The binder covered a largely hydrophobic face of RsfS, a bacterial ribosomal silencing factor, where aromatic side chains from a helical stretch and neighbouring strands lay among charged residues. The binder was an antibody Fv, with its heavy chain (HC) and light chain (LC) each numbered sequentially. All structures and all gains or losses in binding were computed, not measured.

Target: MDEGALLHAAIDLIAEKKGQRTVVIDLREVSIPTGYFVITAADNPAHVKAIVSNLMEKFPQKALHREGVSERRWVVLDYGEIVIHVFLSETRDFYDIESLWADRIVEMEAPTS

Starting binder: VH: QVQLQESGPGLVAPSQSLSITCTVSGFSLSESDINWVRQPPGKGLEWLGMIMTDGIVAYNSALKSRLSISKDNSKSQVFLKMNSLHTDDTARYYCARSGEYGLGYWGQGTTLTVSS VL: DIVLTQSPASLSASVGETVTITCRASGNIDGRLAWYQQKQGKSPQLLVYSDFKLADGVPSRFSGSGSGTQYSLKINSLQPEDFGSYYCQHIKKLPLTFGGGTKLEIK

Computed backbone of the complex, before any changes:
């Protein structure tokens, strides 16, 4: 499955569980060994769990690495080319990691129909 | 038991570079953010930056052009580098572990003197 | 960046007195404030963290309070071991700036 299809799958699975303020960051020209970040937020730990569980069950690839799943404040699901960050909303605002690459935030194209 | 310990060169000439190592034990660097803080003699605390569990770094904006923070999780070490040292960089340098609500664990600090 | 203005810069008091140190933030920090004690020659130690909770082992004579942009640390019935420097730090968002400090000296 190509990276565009994987990005759309991630966005759709996050949306199924009402993930908030979801953004995609294109890191392909940065010296970080991943292609994209997908960043979303949730209101509370149960909401984080709902998003994370949906991704872990339905995303077409298995995560290479997982962090923060038990604490549910900042969960990282590392799929290699795509790294998904699921934050509590307050934790996302605290770190504000997308501002490090604000010029690389990608608008996902609508499907051609 | 959680411990952090800084080690550095002690004395460095102006215009040279600083490298300080923070060695941690009792926890994994994949579990906690590590902060760097300095304190000039007789003065207050200055936050220098934070390396996050996934390796992303945030810096003090006034010092960002001269600072580099990195880590090696397998060695339980965090590194602070600072270039183009001035005598004003003379301070005690601390590493500290972030808890959910503050800096709960601090190293003892290491003193850097910048003098010709 | 959120700037913290801490006052007073220095304070003299006697054992048994009650003192209050203030920390004013340049923007709303929603109780995301920590207080540290630093005794001469030692590392800072966390006293009070977010939502005014006391760190483990800190005596109940210490208390934090405040809201929005205005915060205080109160020390009831000062003991000899309470003299030293005190710093506030906000933990609302990066960067995590400190107040300028308050030196508490024995009168």
């Amino acid at each position: 499955m190509d990276e565009g299809a994987l990005l759309h799958a991630a966005i759709d699975l996050i949306a199924e569980k009402k993930g908030q303020r979801t953004v995609v960051i294109d890191l392909r020209e940065v010296s970080i060994p991943t292609g994209y970040f997908v960043i979303t937020a949730a209101d509370n730990p149960a909401h984080v769990k709902a998003i994370v569980s949906n991704l872990m069950e339905k995303f077409p690839q298995k995560a290479l690495h997982r962090e923060g799943v038990s604490e549910r404040r900042w969960v990282v699901l590392d799929y290699g080319e795509i790294v998904i960050h699921v934050f509590l909303s307050e934790t996302r605002d605290f770190y504000d990691i997308e501002s490090l690459w604000a010029d690389r935030i990608v608008e996902m194209e609508a499907p051609t129909s | 038991q959680v411990q952090l310990q800084e080690s550095g060169p002690g004395l460095v000439a102006p215009s040279q570079s600083l490298s300080i190592t923070c060695t941690v034990s009792g926890f994994s660097l994949s579990e906690s953010d590590i902060n760097w803080v300095r304190q000039p003699p007789g003065k207050g605390l200055e936050w220098l930056g934070m390396i996050m569990t996934d390796g992303i770094v945030a810096y003090n904006s006034a010092l960002k052009s001269r600072l580099s923070i990195s880590k090696d999780n397998s060695k339980s070490q965090v590194f602070l580098k600072m270039n183009s040292l001035h005598t004003d960089d003379t301070a005690r340098y601390y590493c500290a572990r972030s808890g959910e609500y503050g800096l709960g664990y601090w190293g003892q600090g290491t003193t850097l003197t910048v003098s010709s | 960046d959120i700037v913290l203005t801490q006052s007073p810069a220095s304070l003299s008091a006697s054992v048994g007195e009650t003192v209050t140190i203030t920390c004013r933030a340049s923007g709303n920090i929603d109780g995301r404030l920590a207080w540290y004690q630093q005794k001469q020659g030692k590392s800072p130690q966390l006293l009070v963290y977010s939502d005014f909770k006391l760190a483990d082992g800190v005596p109940s004579r210490f208390s934090g309070s405040g809201s929005g942009t205005q915060y205080s640390l109160k020390i009831n019935s000062l003991q000899p071991e309470d003299f030293g420097s005190y710093y506030c730090q906000h933990i609302k968002k990066l960067p995590l700036t400190f107040g300028g400090g308050t030196k508490l000296e024995i009168k």

At the outset, HC Met50 and LC Lys93, Leu94 and Leu96 surrounded target Phe94, while HC Asp33 hydrogen-bonded to target Tyr95. The HC CDR2 loop reached across to target Trp74 and Ile97. Salt bridges joined LC Arg32 to target Glu90 and HC Glu100 to target Arg73. Each variant was compared with the parent sequence, the best design up to that point.

## Variant 1: HC 52 and LC 92

Changing HC methionine 52 to tyrosine and LC lysine 92 to threonine made the binder worse at holding the target, according to the prediction. Met52 had nestled against target Trp74, Tyr95 and Ile97, whereas Lys92 only grazed target Phe94. The variant could not be placed reliably. A rigid ring may have fitted poorly where methionine could bend, but the two substitutions were not separated.

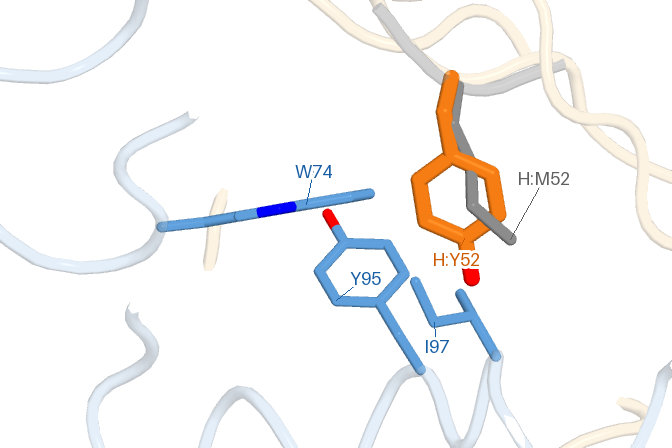
HC methionine 52 to tyrosine, overlaid on the parent's pose near target Trp74, Tyr95 and Ile97, with the old side chain gray, the new one orange and the target's residues blue. Only one of the repeated predictions is pictured each time, with dashes for its possible hydrogen bonds; the text follows the consensus of the predictions, so the two can differ.

## Variant 2: HC 58 and HC 101

HC alanine 58 to lysine, together with HC tyrosine 101 to histidine, was a predicted upgrade to binding. Ala58, in CDR2, had made no lasting contact. Lysine formed a salt bridge with target Asp96, hydrogen-bonded to Ser99 and the backbone of Tyr95 and Asp96, and lay against Leu100. HC position 101, in CDR3, made no stable contact with either residue. Lysine was thus the likelier contributor, although both substitutions entered the parent sequence together.

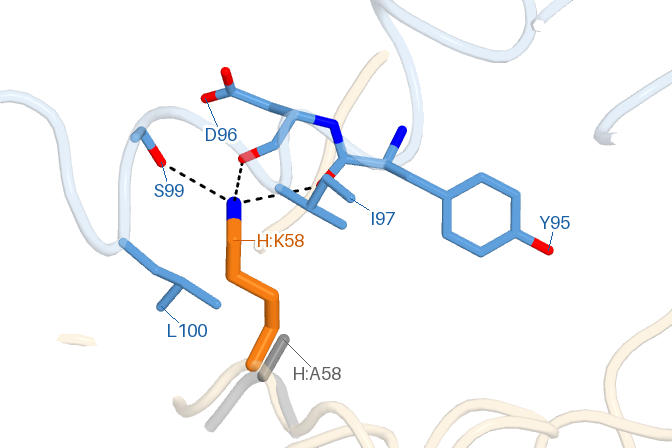
HC alanine 58 to lysine, beside target Tyr95, Asp96, Ser99 and Leu100.

## Variant 3: LC 92

LC lysine 92 to leucine left predicted affinity about the same. Both side chains merely brushed target Phe94, so this CDR3 position seemed peripheral. Elsewhere, HC Glu100 gained a contact with target Thr91, with no evident benefit. The parent sequence was kept.

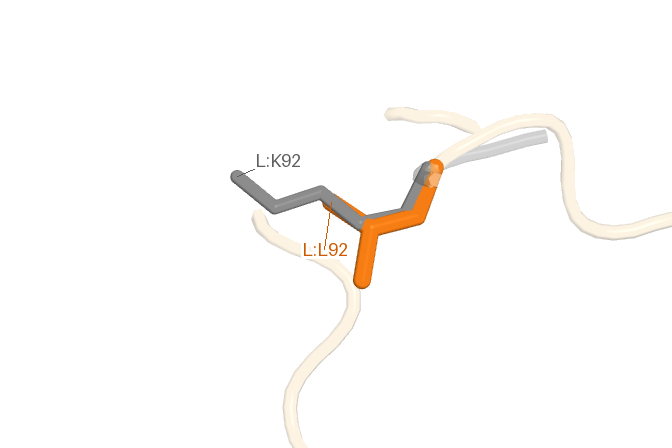
LC lysine 92 to leucine, with no target residue close enough to draw.

## Variant 4: HC 99

With HC glycine 99 changed to valine, the binder was predicted to be far worse at holding the target. The glycine had no persistent target contact and the variant had no dependable pose, so contacts did not explain the loss. Glycine allows backbone angles that valine resists, and HC CDR3 may have needed that freedom.

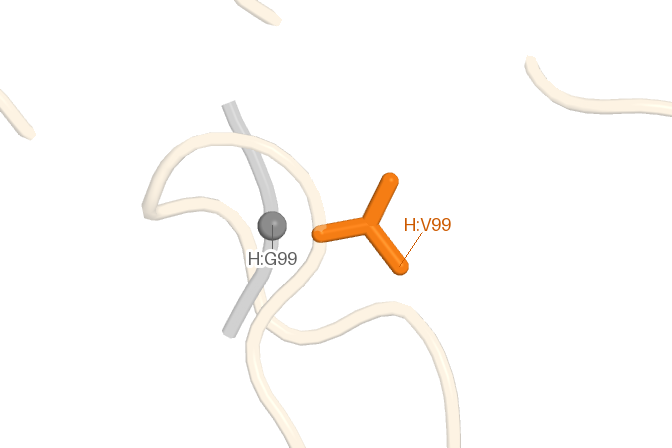
HC glycine 99 to valine, with no target residue within drawing range.

## Variant 5: HC 58

HC lysine 58 to leucine was a large downgrade to modelled binding, and the placement of the binder became uncertain. Leucine offered hydrocarbon that might suit target Leu100, but nothing to replace the salt bridge to Asp96 or the hydrogen bonds around it. This suggested that the lysine's charged tip mattered. Lys58 stayed.

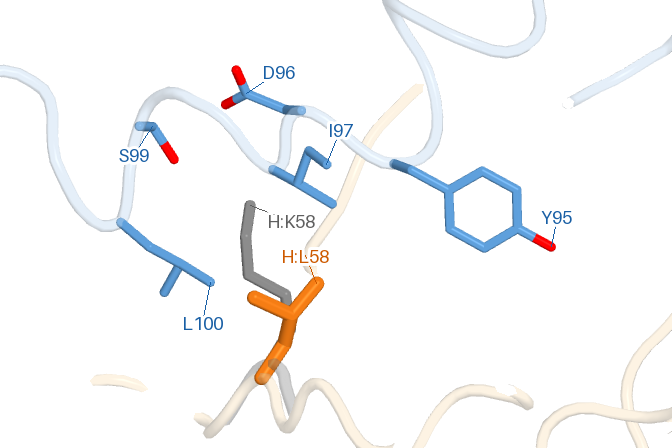
HC lysine 58 to leucine, overlaid on the parent's pose near target Tyr95, Asp96, Ser99 and Leu100.

## Variant 6: HC 52

HC methionine 52 to phenylalanine severely compromised predicted affinity. No trustworthy pose emerged, and this time there was no second substitution to blame. The space among target Trp74, Tyr95 and Ile97 apparently favored a slender, flexible chain over a ring, even a wholly nonpolar one.

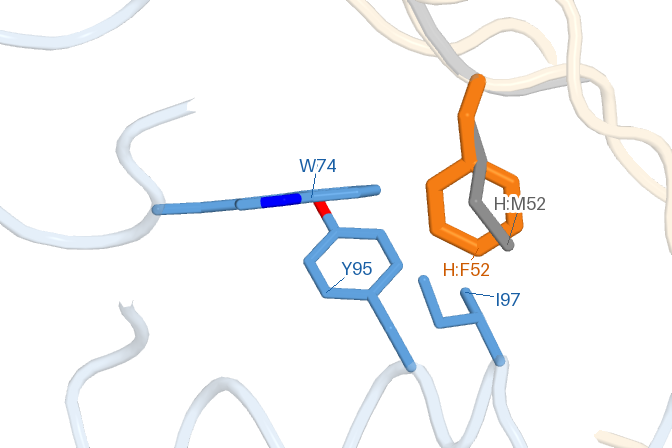
HC methionine 52 to phenylalanine, overlaid on the parent's pose beside target Trp74, Tyr95 and Ile97.

## Variant 7: HC 58

Changing HC lysine 58 to histidine made the binder much worse at holding the target in the prediction, which left its position unresolved. Histidine can hydrogen-bond, but it is shorter than lysine and mostly uncharged at neutral pH. Polarity alone was probably insufficient to engage target Asp96, Ser99 and the nearby backbone together.

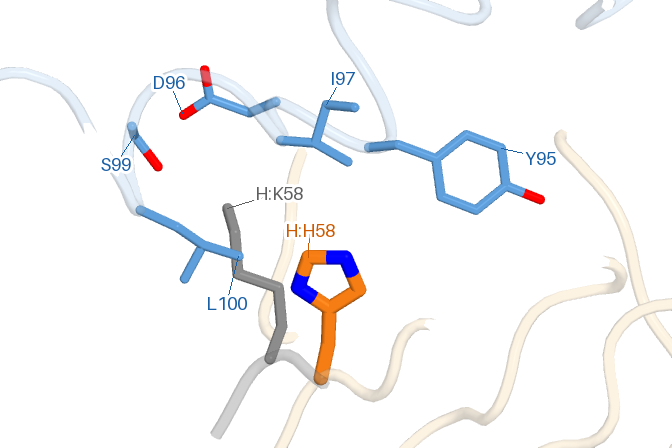
HC lysine 58 to histidine, near target Tyr95, Asp96, Ser99 and Leu100.

## Variant 8: HC 33 and LC 94

HC aspartate 33 to glutamate, paired with LC leucine 94 to valine, amounted to a major downgrade in computed binding. Asp33 had touched and hydrogen-bonded to target Tyr95. Leu94 had rested on target Phe94 and Tyr95, with a backbone-to-backbone hydrogen bond to Phe94. The variant gave no reliable pose. Lengthening the acid or shortening the hydrophobic side chain could each have disturbed the fit around Tyr95.

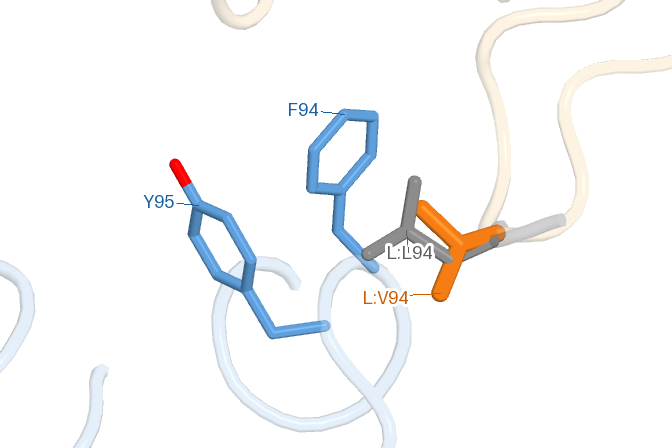
LC leucine 94 to valine, beside target Phe94 and Tyr95.

## Variant 9: LC 94

LC leucine 94 to alanine sharply reduced predicted affinity, and no convincing complex was obtained. Alanine retained the backbone atoms needed to hydrogen-bond with target Phe94, but its methyl group could hardly cover the rings of Phe94 and Tyr95. The side chain therefore seemed to contribute in its own right.

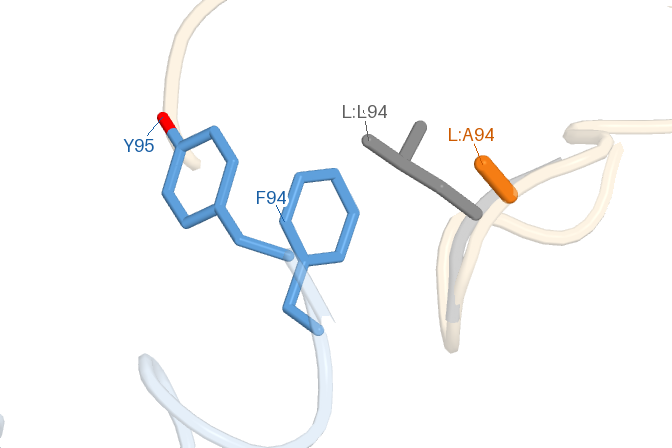
LC leucine 94 to alanine, overlaid on the parent's pose next to target Phe94 and Tyr95.

## Variant 10: HC 99 and LC 92

Combining HC glycine 99 to valine with LC lysine 92 to leucine left the binder far worse at holding the target, by the prediction, and without a settled pose. Neither original residue had made substantial contact. Alone, the leucine had been neutral and the valine very damaging, so the valine most likely caused this loss too.

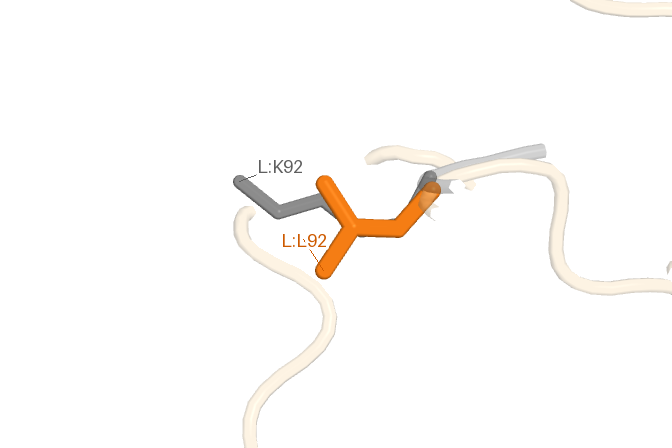
LC lysine 92 to leucine, overlaid on the parent's pose, with no target residue near enough to show.

## Variant 11: HC 54, LC 92 and LC 94

HC aspartate 54 to proline, LC lysine 92 to glutamate and LC leucine 94 to serine together gave a predicted upgrade to binding. Asp54 had touched only target Trp74; proline reached Val76 as well, and its nonpolar ring plausibly suited that patch better than a carboxylate. Glu92 still only skimmed target Phe94.

Ser94 lost leucine's contacts with the aromatic rings but kept the backbone bond to target Phe94 and added a hydrogen bond to the Tyr95 backbone, perhaps a compensation unavailable to alanine. HC Ile56 also gained contact with target Trp74, while HC Met50 lost its contact with Phe94. All three substitutions were carried forward, their individual effects unresolved.

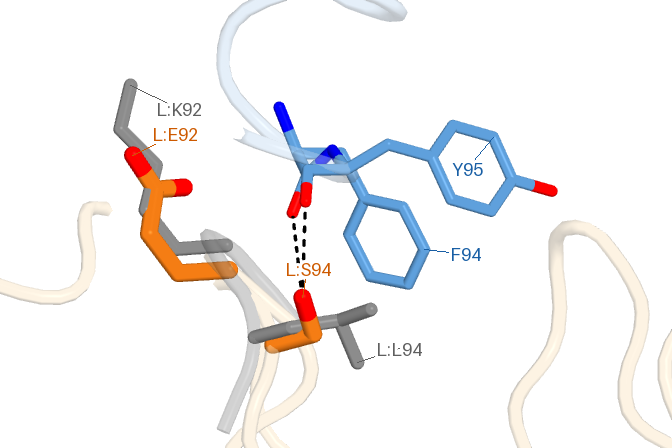
LC leucine 94 to serine and LC lysine 92 to glutamate, with target Phe94 and Tyr95.

## Variant 12: LC 94

LC serine 94 to leucine boosted predicted affinity. The returning leucine gave up the extra hydrogen bond, kept the backbone bond to target Phe94 and again covered Phe94 and Tyr95. Burying these rings appeared to be worth more than the polar contact, which implied that variant 11 had improved despite its serine. This became the parent sequence.

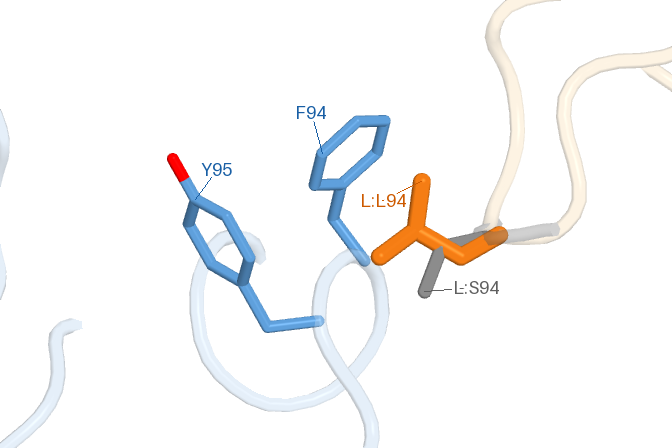
LC serine 94 to leucine, against target Phe94 and Tyr95.

## Variant 13: HC 52

HC methionine 52 to leucine was predicted to make the binder far worse at holding the target, and no credible pose was found. Leucine is similar to methionine in size and hydrophobicity, but it branches. Taken with the aromatic substitutions, this suggested that shape governed the fit among target Trp74, Tyr95 and Ile97.

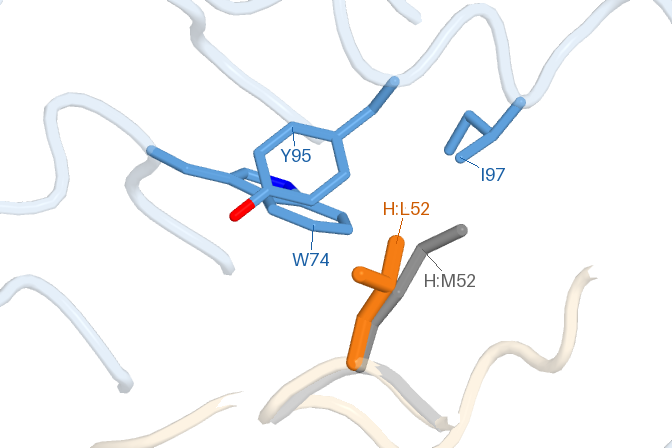
HC methionine 52 to leucine, overlaid on the parent's pose among target Trp74, Tyr95 and Ile97.

## Variant 14: HC 32, HC 56 and LC 96

HC serine 32 to isoleucine, HC isoleucine 56 to arginine and LC leucine 96 to phenylalanine were jointly a steep downgrade to modelled binding. Ser32 had made no consistent contact, Ile56 had lain against target Phe37, Trp74 and Ile97, and Leu96 had touched target Phe94. The variant's pose was uncertain. Arginine may have brought charge into a hydrophobic patch, or phenylalanine may have crowded Phe94, but no substitution could be singled out.

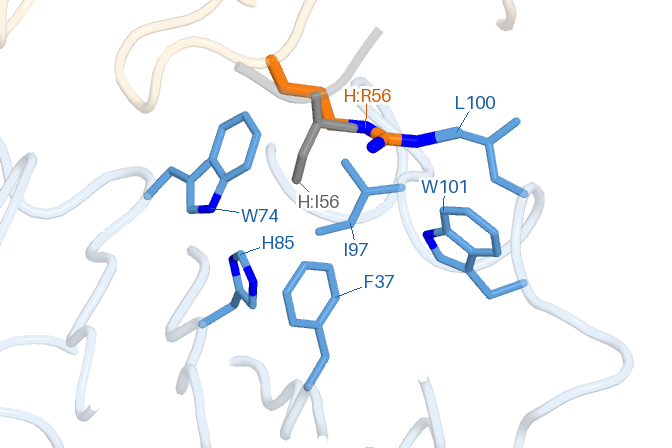
HC isoleucine 56 to arginine, near target Phe37, Trp74, Ile97 and Trp101.

## Variant 15: LC 92

LC glutamate 92 to leucine raised predicted affinity and was carried forward. Both residues made only glancing contact with target Phe94, so direct contacts did not account for the gain. Since leucine had earlier been no better than lysine, the benefit may have come from removing a negative charge facing a surface that carried Glu90 and Asp96.

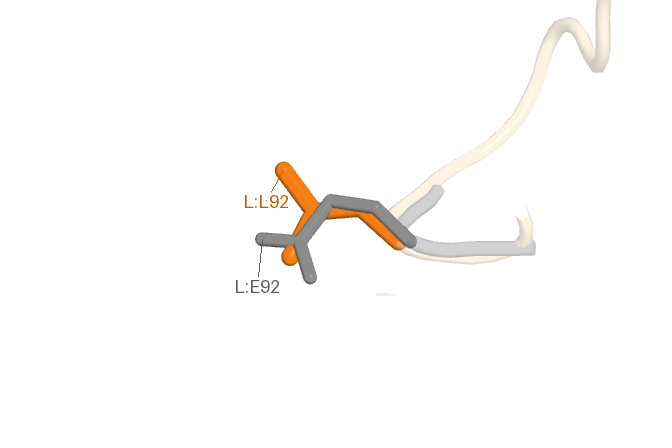
LC glutamate 92 to leucine, with no target residue close enough to appear.

## Variant 16: LC 96

Changing LC leucine 96 to valine made the binder no better or worse at holding the target, according to the prediction. Valine still touched target Phe94, so a slightly smaller aliphatic side chain seemed adequate. The parent sequence kept its leucine.

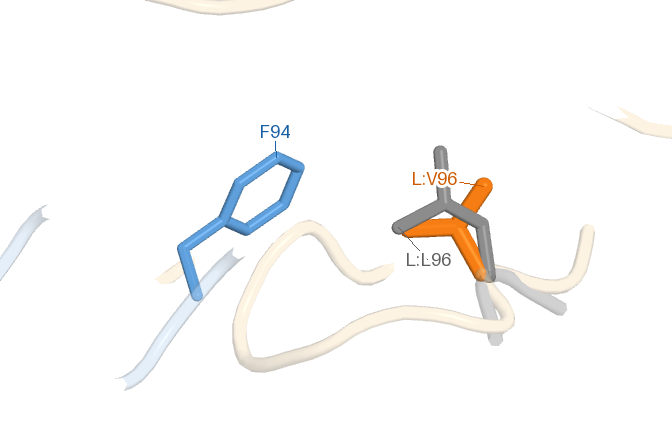
LC leucine 96 to valine, beside target Phe94.

## The resulting design

The best design was variant 15: VH: QVQLQESGPGLVAPSQSLSITCTVSGFSLSESDINWVRQPPGKGLEWLGMIMTPGIVKYNSALKSRLSISKDNSKSQVFLKMNSLHTDDTARYYCARSGEHGLGYWGQGTTLTVSS VL: DIVLTQSPASLSASVGETVTITCRASGNIDGRLAWYQQKQGKSPQLLVYSDFKLADGVPSRFSGSGSGTQYSLKINSLQPEDFGSYYCQHILKLPLTFGGGTKLEIK

It differed from the start by HC Pro54, Lys58 and His101 and LC Leu92. It was predicted to bind far better, with a confidently modelled interface in which both HC Lys58 and LC Lys93 formed salt bridges to target Asp96.

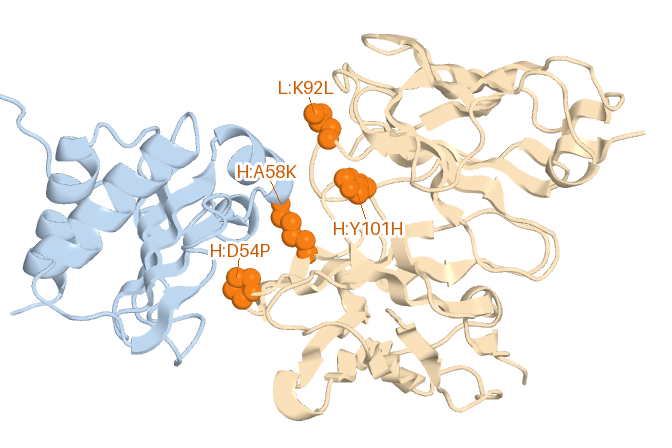
The whole final complex, with the target pale blue, the binder pale orange and side chains that differ from the start as orange spheres.

## What this target wanted

The predictions favored hydrophobic cover for target Phe94 and Tyr95, particularly leucine at LC 94, with either leucine or valine at LC 96. HC Asp33 supplied a hydrogen bond to Tyr95, though it was never changed alone. Toward target Trp74, Val76 and Ile97, they favored flexible, unbranched methionine at HC 52, accompanied by nonpolar Pro54 and Ile56. At target Asp96 and Ser99, they favored the long, positively charged lysine at HC 58.

They disfavored rings or branching at HC 52, leucine or histidine at HC 58, and small side chains at LC 94. Valine in place of HC Gly99 and glutamate at LC 92 were also predicted liabilities, although neither position made substantial contact with the target.